# Designing a minibinder against an SCP domain

This site posed a problem of mixed chemistry: a helical binder had to cover exposed aromatic and aliphatic side chains, fit against a glycine-rich stretch, and accommodate charges of both signs. The target was an SCP domain-containing protein from Peronosporaceae, and the binder had 68 residues.

Target sequence: MLNAINAERLARGLPRLCRSRKLQAAAQMHSNDMARRNYMGHTGSDGSTIESRIDDVGYYWIDVAENVAAGQASVRSVMASWMSSRYHRANILSRNYRMFGCGYAYRASTKYGHYWTQDFAAGGGEVCS

Starting binder: DEEDEAIRAEIAALIAQLQAAIDRGDEAASDRVAAALNEVLERNPGFKKEFKELRRDGRLRVRTEPTR

In silico complex, binder last:
């Protein structure tokens, strides 16, 4: 996922994003929740928001964004979908974020099977390497 | 009191500096300021609530849209 995002950004002369372990944990927990509870959306089954999920992993964010998707079976497919959507593409290509984390979950018995989360942030708590 | 006001002012200044570094694309500065912000908040855990309020008074953007 990160390599695909950075390929799109570098093609447009944008700085690379770096991986955040904290954002990865938040994004993965949200993908797991969507698969476990059979839904797609930004609000968690516990009422959590992107803000509260990133707060809960200890990332001191000043700006955040999230893309979610369901049904796409590959990184290539979900990236193509997000890049064709104006607001999702704007999150991927934004200059407002320095760090990134992604989540993926699969559960065959659910409506969509595949559940994807991208979390973007600027803030404290981790340093790009 | 006076020490608390100094810590609050430091956090607010670091938030502003981080946003400015991001806006101008200065990766080295943004990394340095992010580390400083983390250190201040880890050193002063009682200010985590204050940090959340200070970032709200600054530039707060949440951009979300699901897709299928």
């Amino acid at each position: 996922m990160l390599n695909a995002i950075n390929a799109e950004r570098l093609a447009r002369g944008l700085p690379r994003l770096c991986r955040s372990r904290k954002l990865q944990a938040a994004a993965q927990m949200h993908s797991n929740d969507m698969a476990r509870r059979n839904y797609m959306g930004h609000t968690g089954s516990d009422g959590s928001t992107i803000e509260s999920r990133i707060d809960d992993v200890g990332y001191y964010w000043i700006d955040v964004a999230e893309n979610v998707a369901a049904g796409q079976a590959s990184v290539r497919s979900v990236m193509a979908s997000w890049m064709s959507s104006r607001y999702h593409r704007a999150n991927i290509l934004s200059r407002n974020y320095r760090m990134f984390g992604c989540g993926y979950a699969y559960r065959a018995s659910t409506k969509y099977g595949h559940y994807w989360t991208q979390d973007f942030a600027a803030g404290g708590g981790e340093v790009c390497s | 009191d006076e020490e608390d006001e100094a810590i609050r002012a430091e956090i607010a200044a670091l938030i502003a500096q981080l946003q400015a570094a991001i806006d101008r694309g200065d990766e080295a500065a943004s990394d340095r300021v992010a580390a400083a912000l983390n250190e201040v908040l880890e050193r002063n855990p009682g200010f985590k609530k204050e940090f959340k309020e200070l970032r709200r008074d600054g530039r707060l953007r949440v951009r979300t849209e699901p897709t299928r």

All structures and outcomes were computed, and none was measured in an experiment. Each variant was made from the running best and compared with it. Replaced residues always belong to the binder.

## Glu27 to Asp, Glu42 to Lys

In helix 2, Glu27 lay against target Arg98, and Glu42 hydrogen-bonded to target Tyr60. The variant was predicted to bind more weakly. It had no reliable placement, though shortening one acid and reversing the other's charge could each have disturbed a contact.

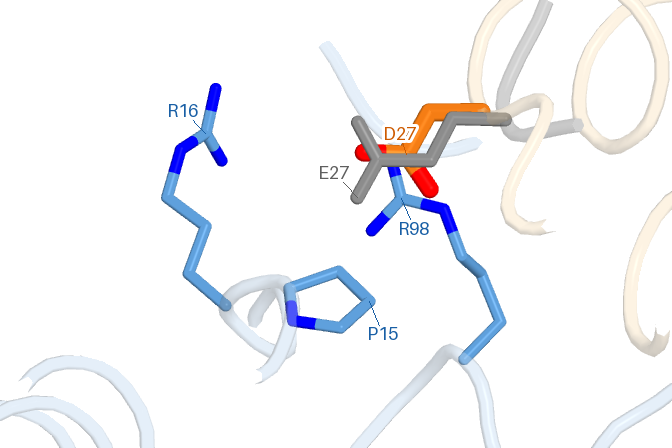
Glu27 to Asp near target Pro15, Arg16 and Arg98, with the old side chain gray, the new one orange and target residues blue. Dashes in these pictures mark polar contacts in a single prediction; the description keeps to bonds found in a majority of the models.

## Asn38 to Tyr, Glu42 to Val, Arg55 to Glu, Val62 to Phe

Asn38 touched target Tyr60 and Gly125, Glu42 bonded to Tyr60, and Val62 grazed target Ile50. Arg55, in helix 3, paired with target Asp55 and hydrogen-bonded to the target's Trp61 backbone. Predicted affinity decreased sharply, and the pose was uncertain. Repulsion between Glu55 and target Asp55 was one plausible cause.

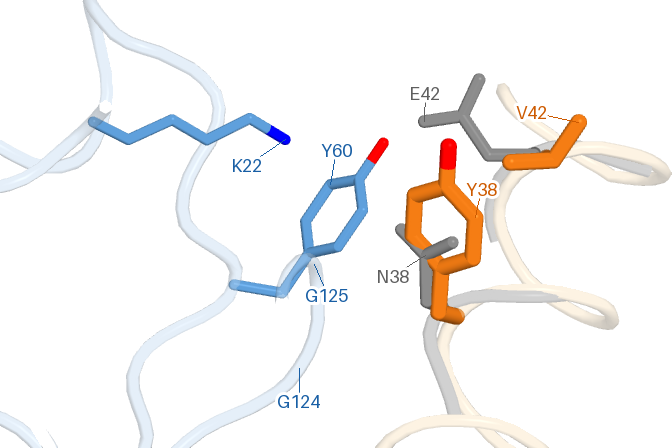
Asn38 to Tyr and Glu42 to Val, overlaid on the earlier pose near target Tyr60, Gly124 and Gly125.

## Ile22 to Leu, Arg63 to Glu

Ile22, in helix 1, rested on target Asn96, while Arg63 made a backbone hydrogen bond with target Glu66. The modelled interface improved, making this the running best. Leu22 met target Ala122, and Glu63 only brushed the target. Binder Glu27 gained a salt bridge to target Arg98, and binder Asn38 a bond to the target's Gly125 backbone, so small adjustments nearby may have helped.

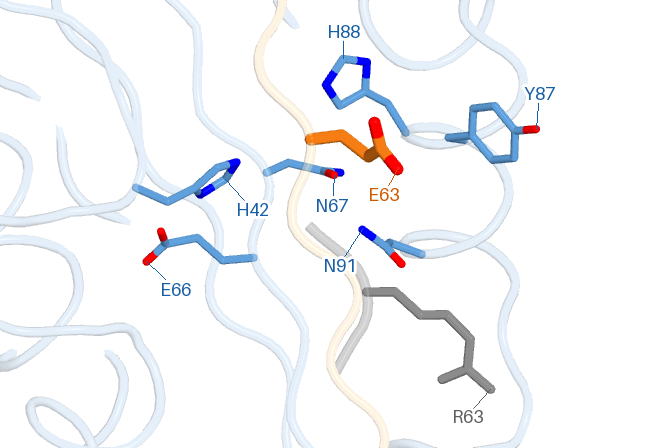
Arg63 to Glu near target Glu66, Asn67, Tyr87 and Asn91, with the old binder overlaid on the new pose.

## Leu18 to Met, Glu27 to Gln, Glu42 to Trp, Arg59 to Leu

Leu18 covered target Ile62 and Gly123, Glu27 paired with target Arg98, and Glu42 bonded to target Tyr60. Arg59 made only glancing contacts. These replacements were expected to reduce affinity greatly. No dependable pose emerged, and the loss of both acids was a possible reason.

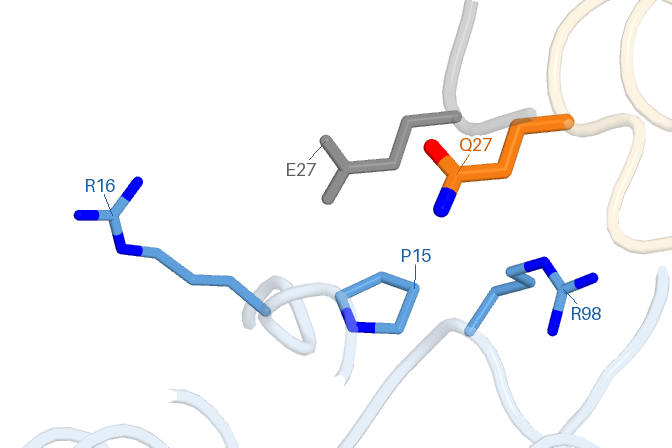
Glu27 to Gln beside target Pro15, Arg16 and Arg98.

## Gln19 to Asn, Glu27 to Asp, Ala35 to Ser, Leu60 to Phe

Gln19 lay on target Ile62 and Glu27 on target Pro15 and Arg98, while Ala35 and Leu60 skimmed target Val127 and Val64, respectively. The variant was predicted to bind much worse and could not be placed reliably. The shorter Asn19 and Asp27 may have fallen short of their partners.

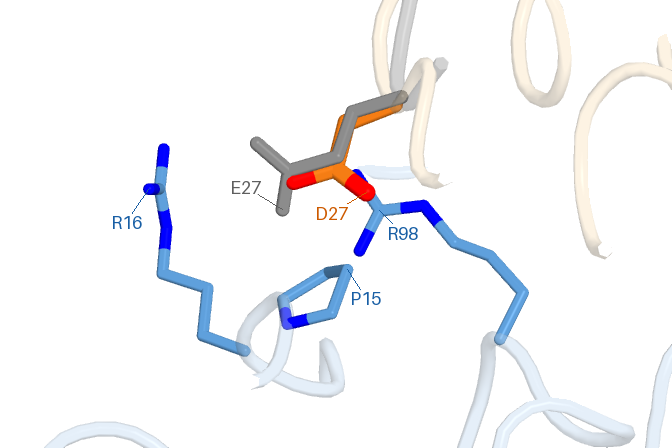
Glu27 to Asp, overlaid on the earlier pose near target Pro15, Arg16 and Arg98.

## Glu63 to Arg

Glu63 sat loosely near target Glu66, Asn67, Tyr87 and Asn91. Predicted affinity was essentially unchanged, and the running best stayed. The restored arginine was equally peripheral, suggesting that Leu22 had supplied the earlier gain.

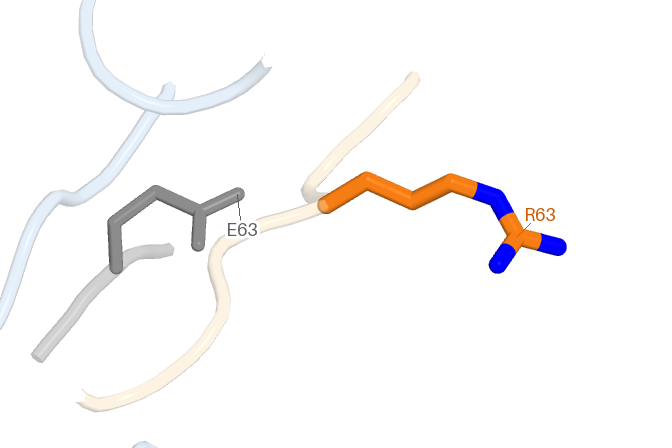
Glu63 to Arg, with the old binder overlaid on the new pose and no target residue close enough to draw.

## Glu27 to Trp, Ala35 to Leu, Leu60 to Arg, Pro66 to Arg

Glu27 held its salt bridge to target Arg98, and Pro66 touched target Met40. Ala35 and Leu60 hardly reached target Val127 and Val64. The variant was predicted to bind more tightly and became the running best.

Trp27 spread across target Pro15, Arg95 and Arg98, and Leu35 reached Val127. Arg60 paired with target Glu51, and Arg66 hydrogen-bonded to target Ser84 and the Ser81 backbone. Binder Ala34 gained a backbone bond with target Gly125, while binder Asn38 lost its own. Broader nonpolar coverage plausibly compensated for the lost Glu27 salt bridge, but no replacement could be credited alone.

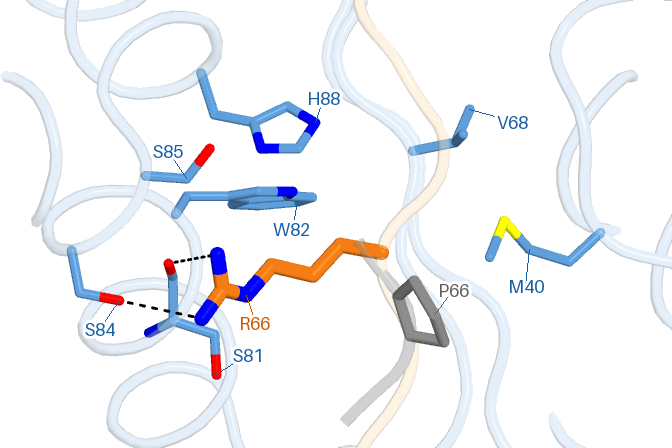
Pro66 to Arg near target Met40, Ser81, Ser84 and His88.

## Leu18 to Glu, Arg68 to Lys

Leu18 covered target Ile62 and Gly123, and the terminal Arg68 touched target Gly71 and Gln72. The modelled interface deteriorated. Glu18 kept only Ile62, Lys68 made little contact, and the bond between binder Ala34 and target Gly125 disappeared. A carboxylate probably suited this nonpolar patch poorly.

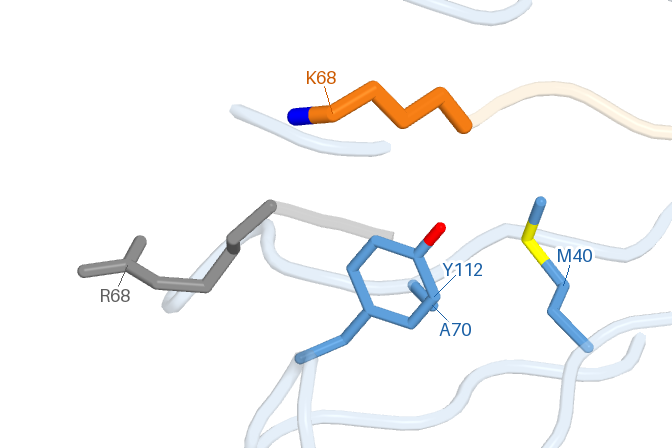
Arg68 to Lys near target Met40, Ala70 and Tyr112, with the old binder overlaid on the new pose.

## Leu22 to Asp, Glu42 to Val, Phe51 to Val, Arg61 to Ala

Leu22 now leaned on target Arg98, Glu42 bonded to target Tyr60, and Phe51 covered Tyr60 and target Ile62. Arg61 was marginal. Predicted affinity decreased steeply, with no trustworthy pose. Stripping both packing and a hydrogen bond from Tyr60 may have contributed.

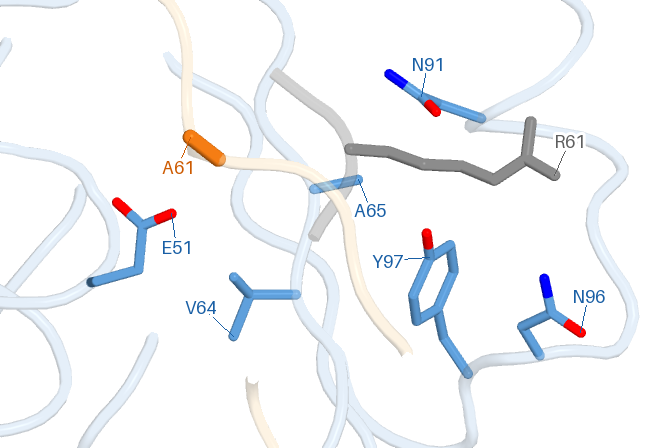
Arg61 to Ala, overlaid on the earlier pose near target Val64, Asn91, Asn96 and Tyr97.

## Leu41 to Met

Leu41, in helix 2, sat against target Tyr60. This single replacement was expected to enhance affinity and was carried forward. Met41 kept the same partner, while binder Lys48 lost touch with it. The contacts did not explain the gain, although flexible methionine may have fitted the ring better.

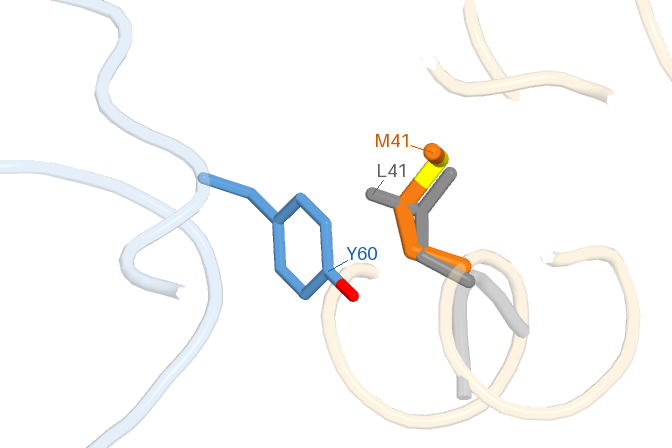
Leu41 to Met beside target Tyr60.

## Leu22 to Ile, Glu42 to Asp

Leu22 rested on target Arg98, and Glu42 both touched and hydrogen-bonded to target Tyr60. The variant was predicted to bind worse. Ile22 moved to target Asn96, and Asp42 scarcely reached Tyr60, perhaps being too short in this pose.

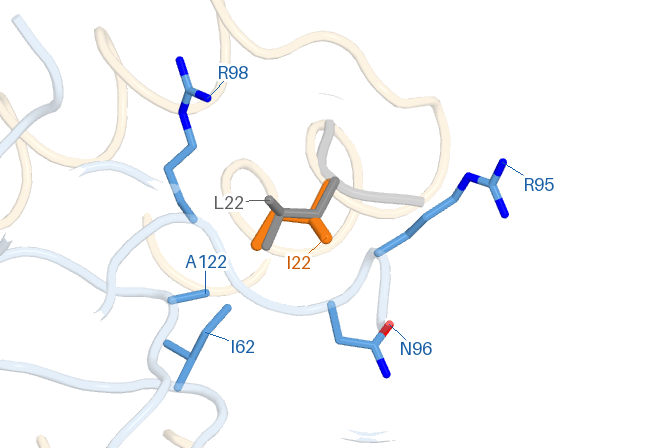
Leu22 to Ile near target Asn96, Arg98 and Ala122.

## Asp31 to Tyr, Glu63 to Tyr

Asp31 paired with target Arg98 and touched target Val127, whereas Glu63 had no stable partner. The modelled interface deteriorated severely. The binder shifted, with Tyr63 reaching target His42, Tyr87 and His88, but Tyr31 only grazed Arg98. Hydrogen bonds to target Gly125 and Tyr60 vanished too, and the new contacts apparently could not repay these losses.

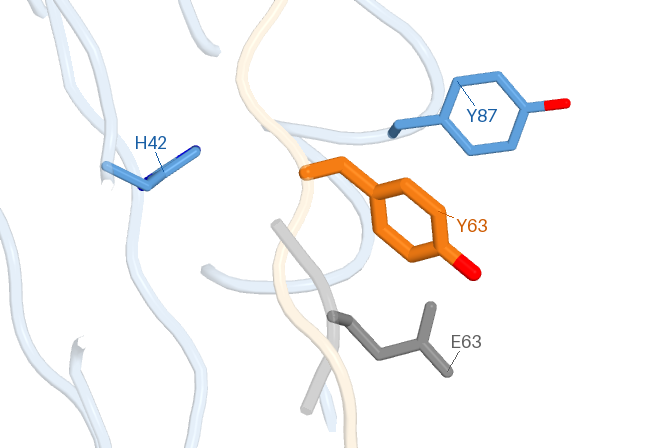
Glu63 to Tyr near target His42 and Tyr87, with the old binder overlaid on the new pose.

## Leu22 to Ile, Asn38 to Gly, Glu42 to Asp, Thr67 to Ser

Leu22 touched target Arg98, Asn38 lay on target Gly124 and Gly125, and Glu42 bonded to target Tyr60. Thr67 had no lasting contact. Predicted affinity increased, and this became the running best.

The pose shifted, Ile22 met target Asn96, and Asp42 now hydrogen-bonded to Tyr60. Gly38 made little contact and Ser67 no steady one. Because Ile22 and Asp42 had scored worse as a pair, the difference lay with Gly38, Ser67 or both. Removing the side chain at 38 may have let the shorter acid approach Tyr60.

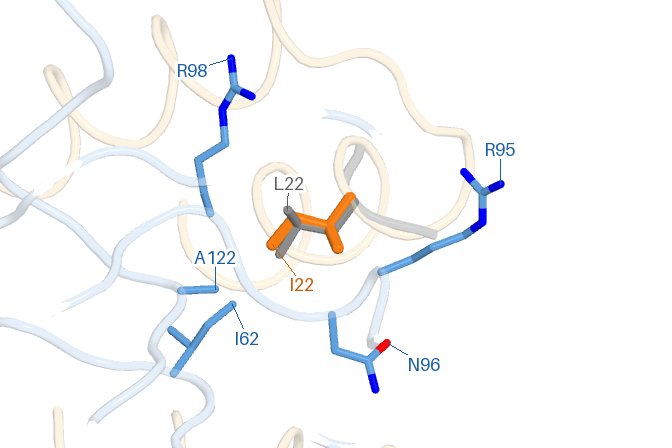
Leu22 to Ile among target Ile62, Asn96 and Arg98.

## Leu18 to Lys, Asp31 to Asn, Ala34 to Val, Arg66 to Phe

Leu18 covered target Ile62 and Gly123, Asp31 paired with target Arg98, and Ala34 bonded to the target's Gly125 backbone. Arg66 now only skimmed target Asn96. The variant was predicted to bind far more weakly, and its placement was unclear. Charge on the nonpolar patch, a lost salt bridge or crowding could each have been responsible.

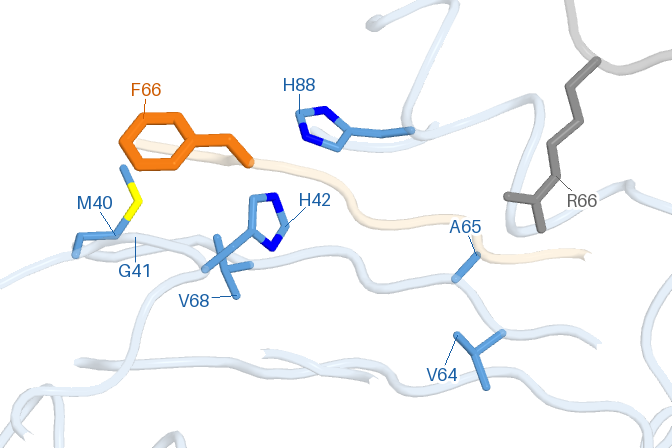
Arg66 to Phe, overlaid on the earlier pose near target Met40, His42 and His88.

## Ala34 to Ile, Leu35 to Tyr

Ala34 made its backbone bond with target Gly125, and Leu35 rested on target Val127. The pair was expected to reduce affinity substantially. No credible pose resulted, possibly because the larger side chains held helix 2 away from the target backbone.

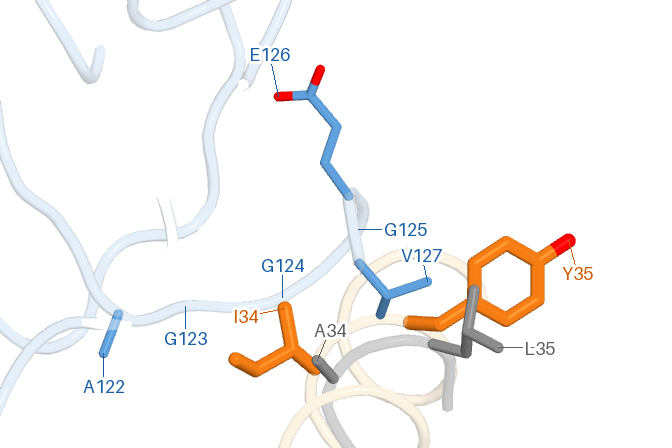
Ala34 to Ile and Leu35 to Tyr, overlaid on the earlier pose along target Gly123 to Val127.

## Phe51 to Lys

Phe51, in helix 3, lay against target Tyr60. Predicted affinity decreased markedly. In a shifted pose, Lys51 paired with target Asp55, while binder Arg55 lost that partner and binder Arg59 left target Trp61. Lysine seemingly sacrificed aromatic packing to compete for an acid that was already engaged.

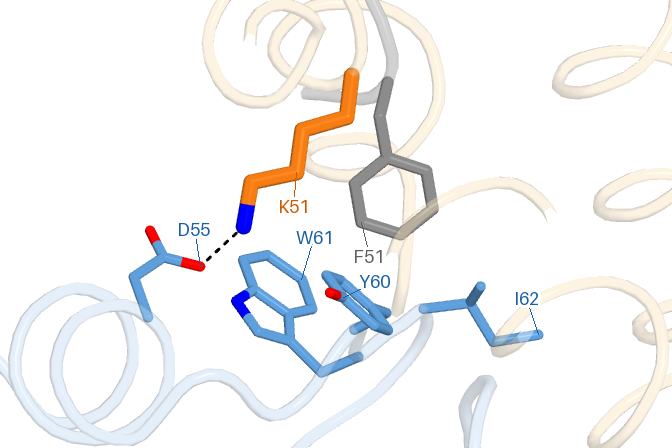
Phe51 to Lys near target Asp55, Tyr60, Trp61 and Ile62.

## Leu37 to Tyr

Leu37, in helix 2, sat on target Gly124. The modelled interface deteriorated considerably. Tyr37 also reached target Tyr60 and Ile62, but the binder moved, breaking the contact of its Asp31 with target Val127 and the bond of its Ala34 with target Gly125. The ring probably wedged the helix away.

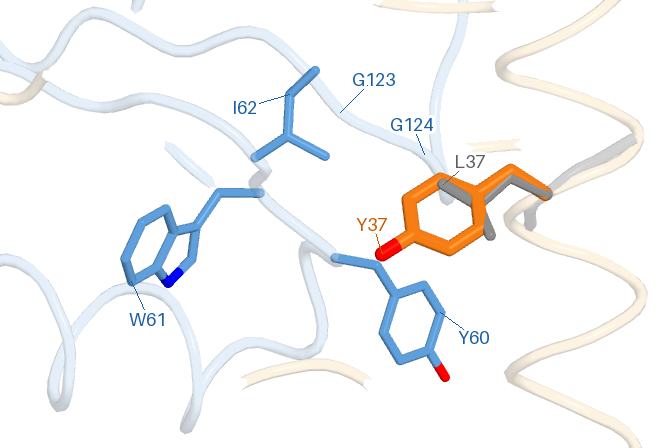
Leu37 to Tyr near target Tyr60, Ile62 and Gly124.

## The final design

The best design overall was the variant that introduced Gly38 and Ser67. It was predicted to bind far more tightly than the start, with a confidently modelled interface. It carried Trp27, Leu35, Gly38, Met41, Asp42, Arg60, Glu63, Arg66 and Ser67, while position 22 had returned to isoleucine.

Final binder: DEEDEAIRAEIAALIAQLQAAIDRGDWAASDRVALALGEVMDRNPGFKKEFKELRRDGRRRVETERSR

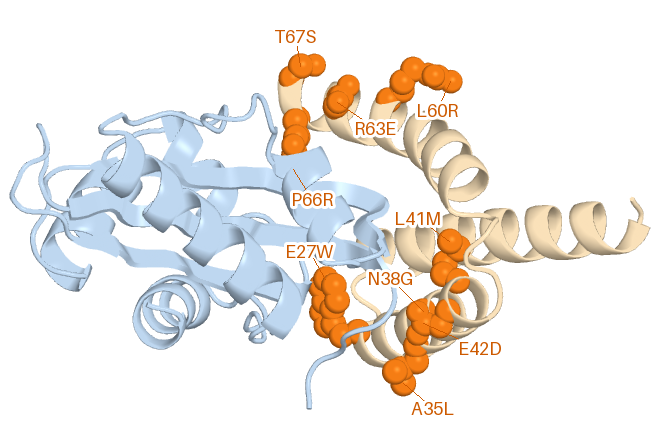
The final complex, with the target pale blue, the binder pale orange and side chains differing from the start as orange spheres.

## What this target wants from a binder

The predictions favored nonpolar cover for target Tyr60 and Ile62, with binder Met41 and Phe51 on the tyrosine and Ile15 and Leu18 on the isoleucine. An acid at binder position 42 added a hydrogen bond to Tyr60, though aspartate was favored only alongside Gly38 and Ser67.

Along target Gly123 to Val127, the favored designs fitted closely, with small Ala34 making a backbone bond and leucines at 35 and 37. At the edges, binder Asp31 and Trp27 met target Arg98, and binder Lys52 and Arg55 paired with target Asp55.

The predictions disfavored lysine at 51 and tyrosine at 37, and, less certainly because other replacements came with them, charge at 18, bulk at 34 and loss of the acid at 31 or 42. Extra contacts were a poor trade when they displaced this central arrangement.